# A Nanobody Against a DUF4440 Domain-Containing Protein

A binder at this site had to cover oily side chains while accommodating the charges beside them. The target, a DUF4440 domain-containing protein from Burkholderiaceae, presented a mostly helical surface mixing alanine, valine and isoleucine with acidic and basic groups, next to a short stretch of strand.

Target sequence: MQEDFQQAVEAIERVRCEATLGDDWTTLAQIFSNELAFVHSTGYVHDKIGYLDFLRTRVKTLRISRPASPTCKIMRGGVLVFGPIDQQMERRADAGIVNVSGWTTQLWTRNDNAWKLIHQQSTRRSE

Starting nanobody, numbered sequentially along the chain: DVQLQASGGGSVQAGGSLRLSCVASQNIYNMIVVGWYRQVPGSQRERVALIINGGPVYAGSVEGRFTISRDNAKNSIYLQMNNLKPEDSAVYYCRAGGSKVYWGQGTQVTVSS

Predicted complex (target, then binder):
């Protein structure tokens, strides 16, 4: 039961990273809750539509990986996922390269066997 | 470990149809992500179709022409490919899994003009 939830969320998080890298907006829209709050390491906050628009129009993700397996905590209302993430992005406006080493805290909820990302909090890792 | 056996590839003229099958060595009821990818030599493997959270997601280039399905009783994943185009020529790989990702060995699809 708990192992099944962890395996499911890990599978979908892997697909989220792949879809971000591949500009797969349709898959991302299936993963994101309509109640998504996405907090960037810069302090900007997007809802689902805003974050998809940001990925489509403002940056191209060149690399995204998790350098270590995230920890998962199973809770009554969902799954908390915490771990490191590395990203390289290109700004679409000027082709500038941005590298981010960060921590992510994610909350995933489940409705009728559908796991949705409802919150992602990103914080820059210290040097 | 789960082993995936892909089949159903072959050569067909443009406008034709093929049905790919992928049989898993174990029960796949709990595998929330299953699907098909394809790869042309020199390119990265790309998503063709996934069943994720119980619903299908398709690449834009195949939507309306391809249909993914799964049969949990037969531990199988299918891809019905209609109105095939030369651009669909690739090696098709099935995928299944959770924390671990399992890949089939691939099946070649070749569509000639």
């Amino acid at each position: 039961m708990q192992e099944d939830f962890q395996q499911a969320v890990e599978a979908i998080e892997r697909v989220r990273c792949e879809a971000t890298l591949g500009d797969d907006w349709t898959t991302l829209a299936q993963i994101f809750s309509n109640e998504l709050a996405f907090v960037h390491s810069t302090g900007y906050v997007h809802d689902k539509i805003g974050y998809l628009d940001f990925l489509r129009t403002r940056v191209k993700t060149l690399r995204i990986s998790r350098p270590a397996s995230p920890t998962c905590k199973i809770m009554r209302g969902g799954v908390l996922v915490f771990g490191p993430i590395d990203q390289q992005m290109e700004r679409r406006a000027d082709a500038g390269i941005v590298n981010v080493s960060g921590w992510t805290t994610q909350l995933w909820t489940r409705n009728d066997n559908a796991w949705k990302l409802i919150h992602q909090q990103s914080t820059r890792r210290s040097e | 470990d789960v082993q995936l056996q892909a089949s159903g590839g072959g050569s067909v003229q443009a406008g034709g149809s093929l049905r790919l099958s992928c049989v898993a060595s174990q029960n796949i009821y709990n595998m929330i992500v299953v699907g098909w990818y394809r790869q042309v030599p020199g390119s990265q493997r790309e998503r063709v179709a996934l069943i994720i959270n119980g619903g299908p997601v398709y690449a834009g280039s195949v939507e309306g022409r391809f249909t993914i399905s799964r049969d949990n009783a037969k531990n199988s994943i299918y891809l019905q490919m209609n109105n095939l185009k030369p651009e669909d020529s690739a090696v098709y790989y099935c995928r299944a899994g959770g924390s671990k990702v399992y890949w089939g060995q691939g099946t070649q699809v070749t569509v000639s003009s």

All structures and outcomes were computed, with each swap judged from a predicted interface rather than by experiment.

## 1. Threonine in place of Ile52

Ile52, in the binder's CDR2, rested against the target's Ile12, Val15 and Ile31. The predicted verdict on threonine was strongly destabilizing for binding. No reliable pose emerged, perhaps because a shorter, polar side chain covered this hydrophobic patch poorly.

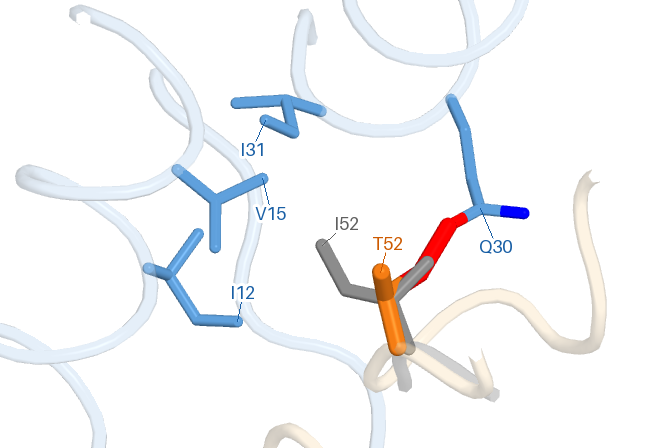
Threonine in place of Ile52 near Ile12, Val15, Gln30 and Ile31, with the old side chain gray, the new one orange and target residues blue. Each close-up shows one of several predicted models, with close polar atoms joined by dashes; a bond that most other predictions lack is treated as absent in the text.

## 2. Asparagine in place of Gly97

Gly97, in CDR3, grazed the target's Ala11. With asparagine there, the mutant was expected to roughly match the current lead, which stayed. The new side chain leaned on Ala11, but the binder's Ile52 lost touch with the target's Val15 and Ile31, possibly cancelling any gain.

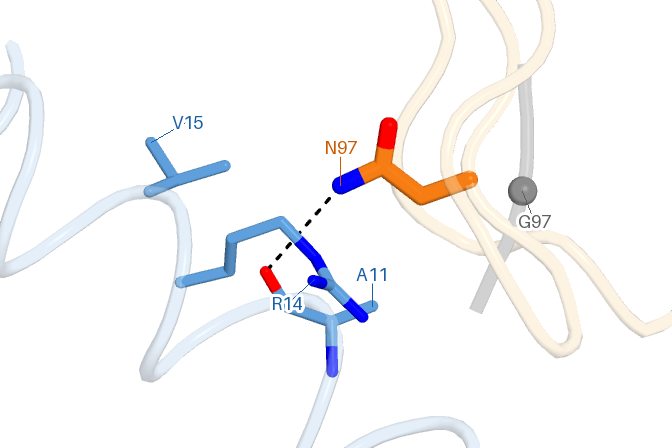
Asparagine in place of Gly97, with the target's Ala11, Arg14 and Val15.

## 3. Phenylalanine in place of Gly98

Gly98, in CDR3, lay lightly against the target's Gln7, Glu10, Ala11 and Arg14. When introduced, phenylalanine severely impaired predicted binding. The mutant could not be placed with confidence, suggesting that the loop tolerated a bulky ring poorly here.

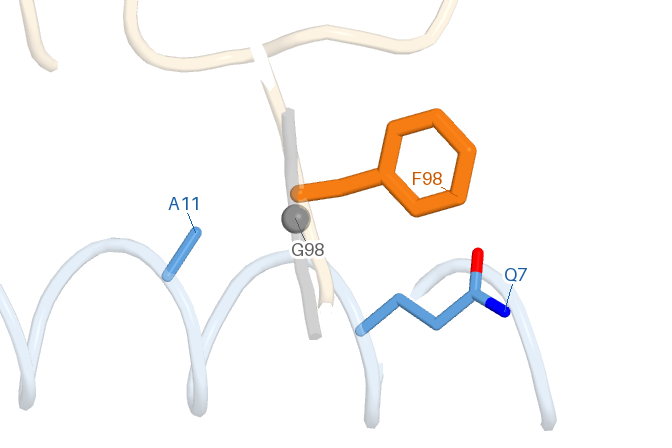
Phenylalanine in place of Gly98, with the target's Gln7 and Ala11.

## 4. Serine in place of Tyr29

Tyr29, in CDR1, made no lasting contact with the target. Serine was computed to stabilize binding, and this mutant became the current lead. Serine made no lasting contact either, so the contacts left the gain unexplained.

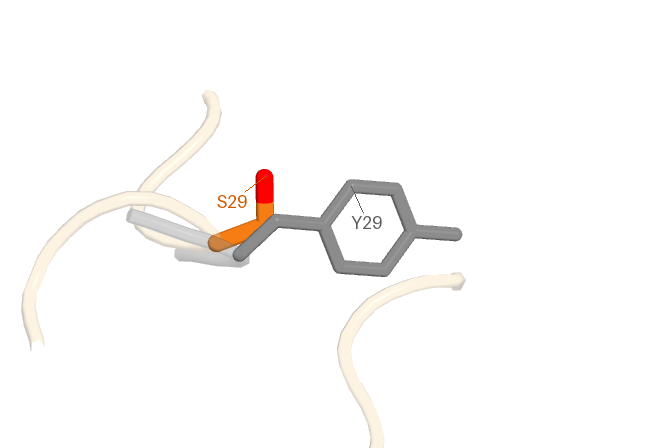
Serine in place of Tyr29, with no target residue near enough to draw.

## 5. Tyrosine in place of Gly98

The lead's Gly98 only skimmed the target helix from Gln7 to Arg14. Against the tyrosine mutant, the current lead was predicted to remain much the better binder. Tyrosine lay on the target's Asp4 and Gln7 and hydrogen-bonded to the Asp4 backbone, while its own backbone bonded to Arg14. The binder's Ser99, however, lost its hydrogen bond to the target's Glu10. Accommodating a ring probably cost more than the new contacts repaid.

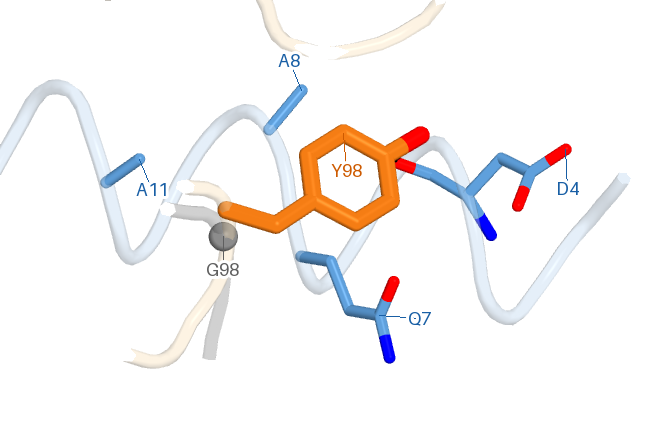
Tyrosine in place of Gly98, with the target's Asp4, Gln7, Ala8 and Ala11.

## 6. Arginine in place of Gly98

Arginine next replaced the same glycine and its faint contacts with the target helix. The swap impaired modelled binding and was dropped. Arginine formed a salt bridge with the target's Asp4 and hydrogen bonds with Gln7 and Arg14, but the binder's Ser99 again let go of the target's Glu10. Flexibility and charge pairing may have softened the penalty relative to the rings, yet every large side chain tried here fared worse than glycine.

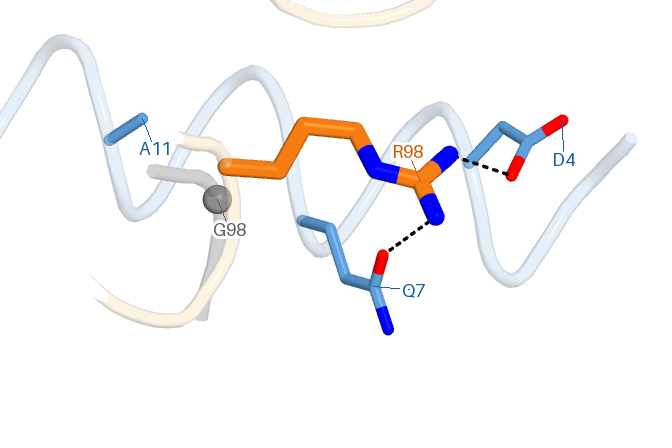
Arginine in place of Gly98, with the target's Asp4, Gln7 and Ala11.

## 7. Tryptophan in place of Asn53

Asn53, in CDR2, nestled against the target's Ala114 and Trp115 and hydrogen-bonded to the Trp115 backbone. Tryptophan was predicted to be highly destabilizing for binding and was rejected. No dependable pose was found. The large indole probably could not reproduce the small amide's fit to the strand.

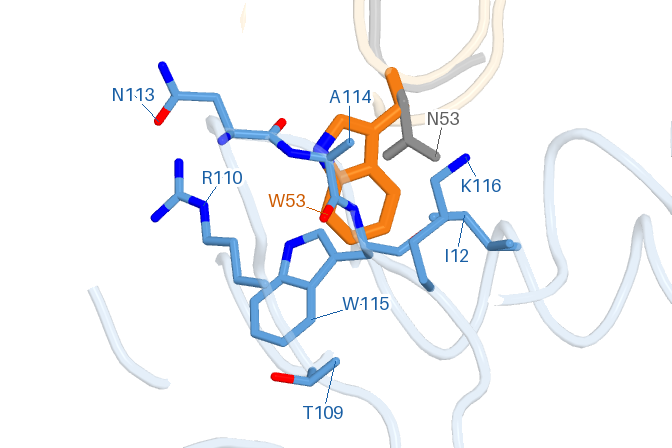
Tryptophan in place of Asn53, overlaid on the earlier pose near the target's Ile12, Asn113, Ala114 and Trp115.

## 8. Serine in place of Arg95

Arg95, in CDR3, formed a salt bridge with the target's Glu18 while sitting near the like-charged Arg14. Set against the serine mutant, the current lead remained the better predicted binder. Serine made no persistent target contact, so the salt bridge was apparently worth more than relief from the repulsion.

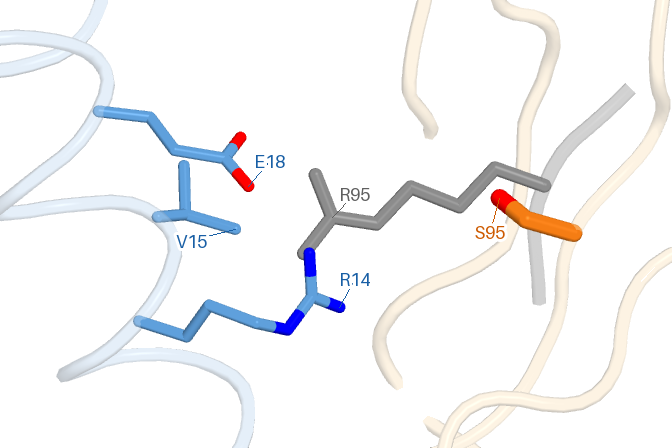
Serine in place of Arg95, with the target's Arg14, Val15 and Glu18.

## 9. Aspartate in place of Gly97

The lead's Gly97 still just brushed the target's Ala11. When introduced, aspartate improved predicted binding, and the mutant became the current lead. It rested on Ala11 and formed a salt bridge with the target's Arg14, although the binder's Ser99 gave up its hydrogen bonds to the target's Glu10 and Arg14. The similarly sized asparagine had brought no gain in an earlier lead, so the negative charge was the likely advantage.

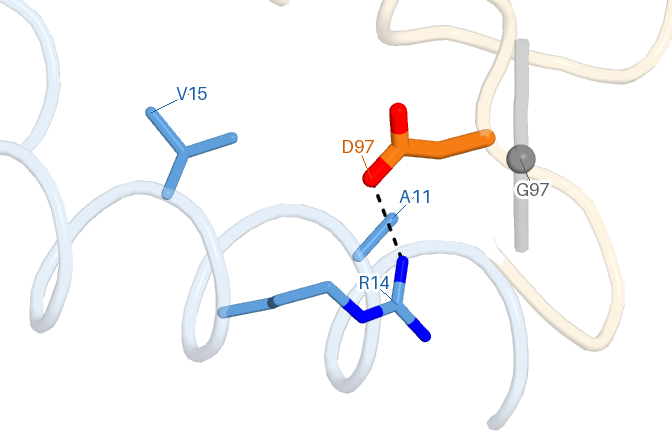
Aspartate in place of Gly97, with the target's Ala11, Arg14 and Val15.

## 10. Alanine in place of Val101

Val101, in CDR3, lay against the target's Arg14. The computed verdict on alanine was about neutral for binding, and valine stayed. Alanine hardly reached Arg14, while the binder's Val33 gained contact with the target's Ile12. The lost packing was evidently either minor or compensated.

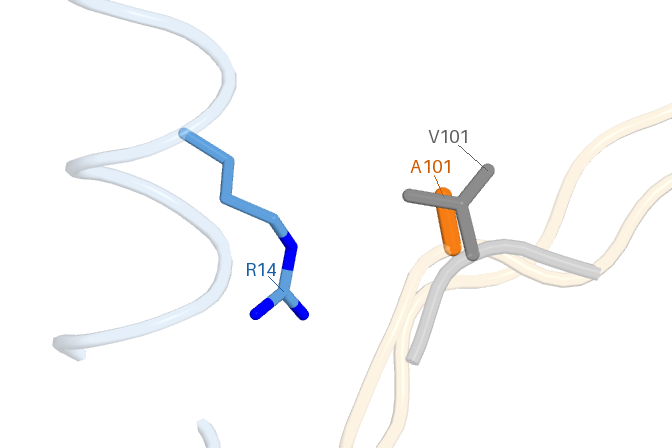
Alanine in place of Val101, with the target's Arg14.

## 11. Leucine in place of Asn53

The lead's Asn53 touched the target's Ala114 and Trp115, bonding to the latter's backbone. The current lead was expected to far outperform the leucine mutant. Leucine kept the packing and extended it to the target's Asn113, but could not form the hydrogen bond. Since leucine and tryptophan both fared badly, a well-placed amide seemed to matter more than hydrophobic surface.

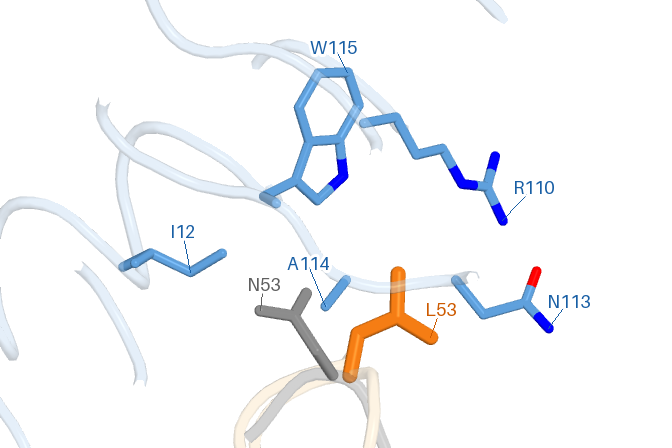
Leucine in place of Asn53, with the target's Ile12, Asn113, Ala114 and Trp115.

## 12. Tyrosine in place of Val57

Val57, in CDR2, sat against the target's Thr26 and Gln30. In this binder, tyrosine weakened predicted binding and was not kept. The pose shifted, with the ring meeting the target's Ile12 and Ile31 and the residue hydrogen-bonding to the Trp115 backbone. The binder's Ile32 lost the target's Ile12, and its Val33 lost Ala11 and Val15. The ring probably gained its contacts at the expense of a better overall fit.

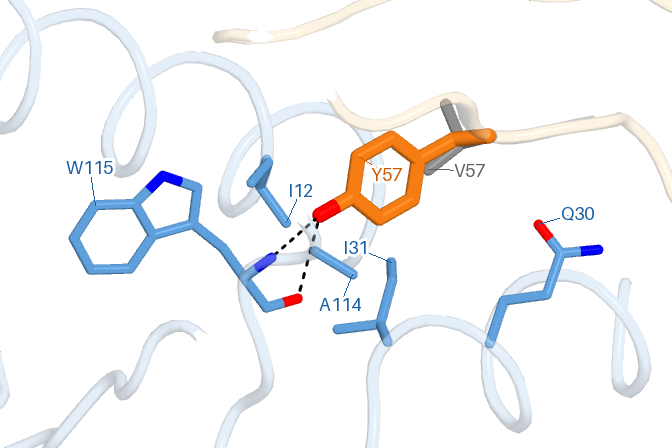
Tyrosine in place of Val57, with the old binder overlaid on the new pose near the target's Ile12, Gln30, Ile31 and Trp115.

## 13. Serine in place of Val33

Val33, in CDR1, covered the target's Ala11 and Val15. Serine was judged roughly neutral for predicted binding, leaving the lead unchanged. It scarcely touched Val15, but the binder's Ile32 picked up the target's Ala11 and Trp115, which may have made up the difference.

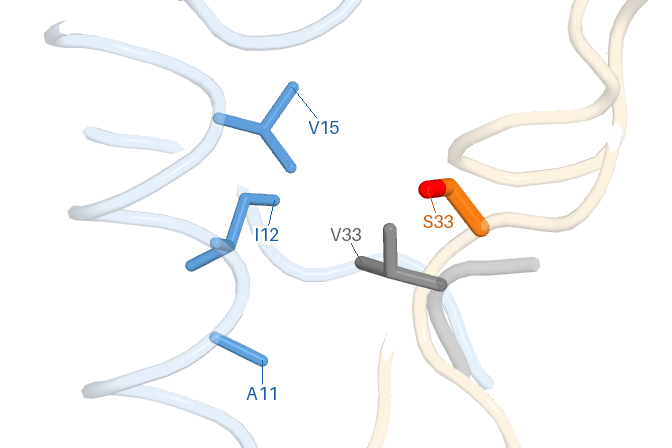
Serine in place of Val33, with the target's Ala11, Ile12 and Val15.

## 14. Serine in place of Asn30

Asn30, in CDR1, made only glancing contact with the target's Asp4 and Gln7. The serine mutant was predicted to bind about as well as the current lead, which was retained. Serine touched the same residues just as lightly, consistent with an undemanding position.

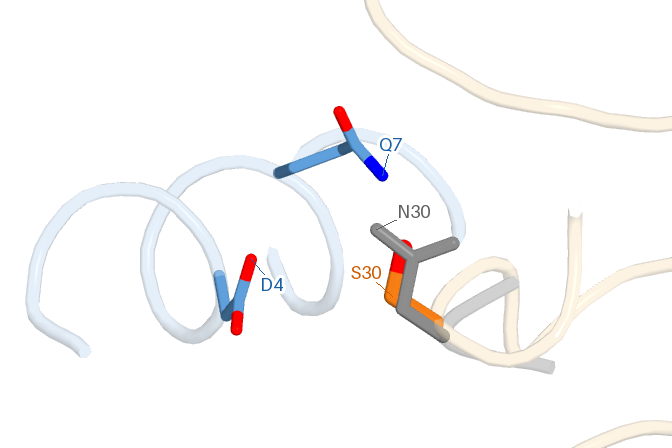
Serine in place of Asn30, with the target's Asp4 and Gln7.

## 15. Aspartate in place of Asn30

Aspartate then replaced the same asparagine at the fringe of the target's Asp4 and Gln7. The swap had little effect on computed binding and was not carried forward. It brought a like charge near Asp4, but solvent may have screened the repulsion.

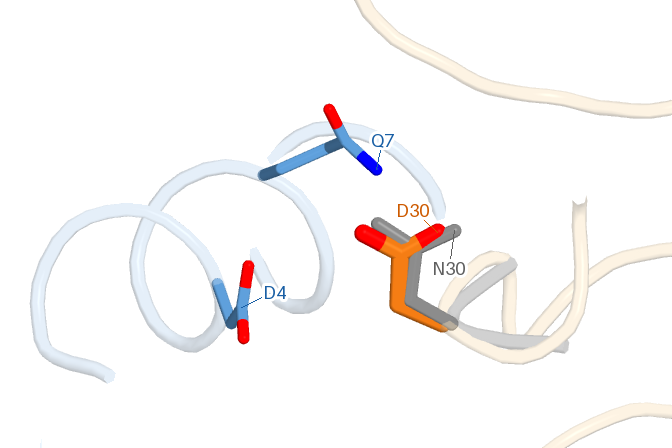
Aspartate in place of Asn30, with the target's Asp4 and Gln7.

## 16. Glutamate in place of Gly55

Gly55, in CDR2, just reached the target's Gln30. Glutamate was predicted to stabilize binding, and the mutant became the current lead. Its backbone hydrogen-bonded to Gln30. No salt bridge appeared, so the side chain may have helped indirectly by favoring a suitable loop shape.

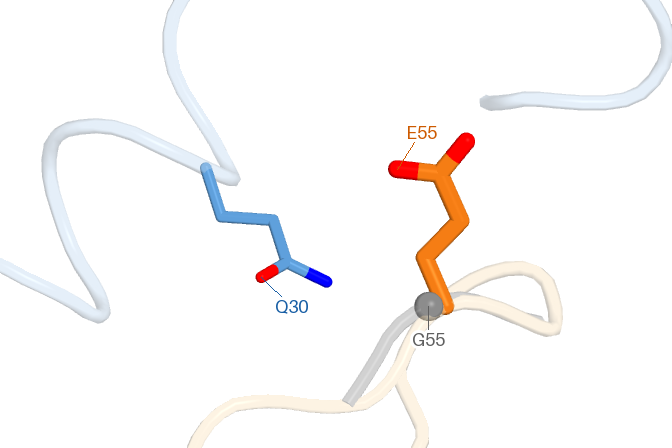
Glutamate in place of Gly55, with the target's Gln30.

## What the target wanted

The best design combined Ser29, Glu55 and Asp97. Its interface was modelled with confidence, and it was predicted to bind far better than the starting nanobody.

Final sequence: DVQLQASGGGSVQAGGSLRLSCVASQNISNMIVVGWYRQVPGSQRERVALIINGEPVYAGSVEGRFTISRDNAKNSIYLQMNNLKPEDSAVYYCRADGSKVYWGQGTQVTVSS

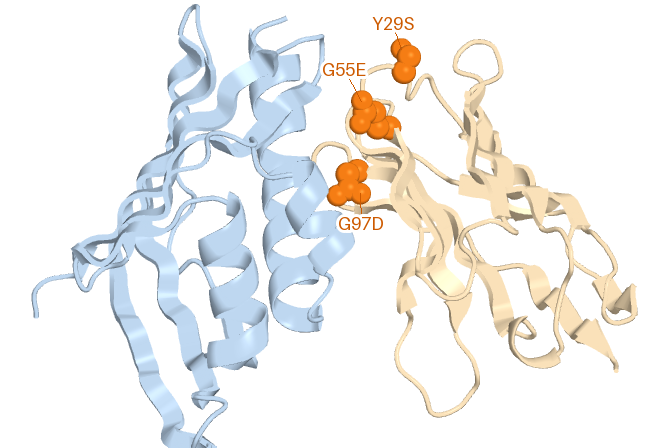
The final complex, with the target pale blue, the binder pale orange and the changed side chains as orange spheres.

The predictions favored a hydrophobic center, with the binder's Ile32, Val33 and Ile52 covering the target's Ala8, Ala11, Ile12 and Val15. Around it, they favored precise polar pairings: Asn53 with the backbone of the target's Trp115, Arg95 with its Glu18, Asp97 with its Arg14, and the Glu55 backbone with its Gln30. The binder's Arg47 also paired with the target's Asp24, although neither it nor Ile32 was varied. Serine was preferred to tyrosine at binder position 29 for unclear reasons, while positions 30, 33 and 101 tolerated the swaps tried.

The predictions argued against a small polar residue at binder position 52, hydrophobic replacements for Asn53, removal of the charge at 95, a ring at 57 and large side chains in place of Gly98. New contacts were not enough when they displaced a fit that already suited the target.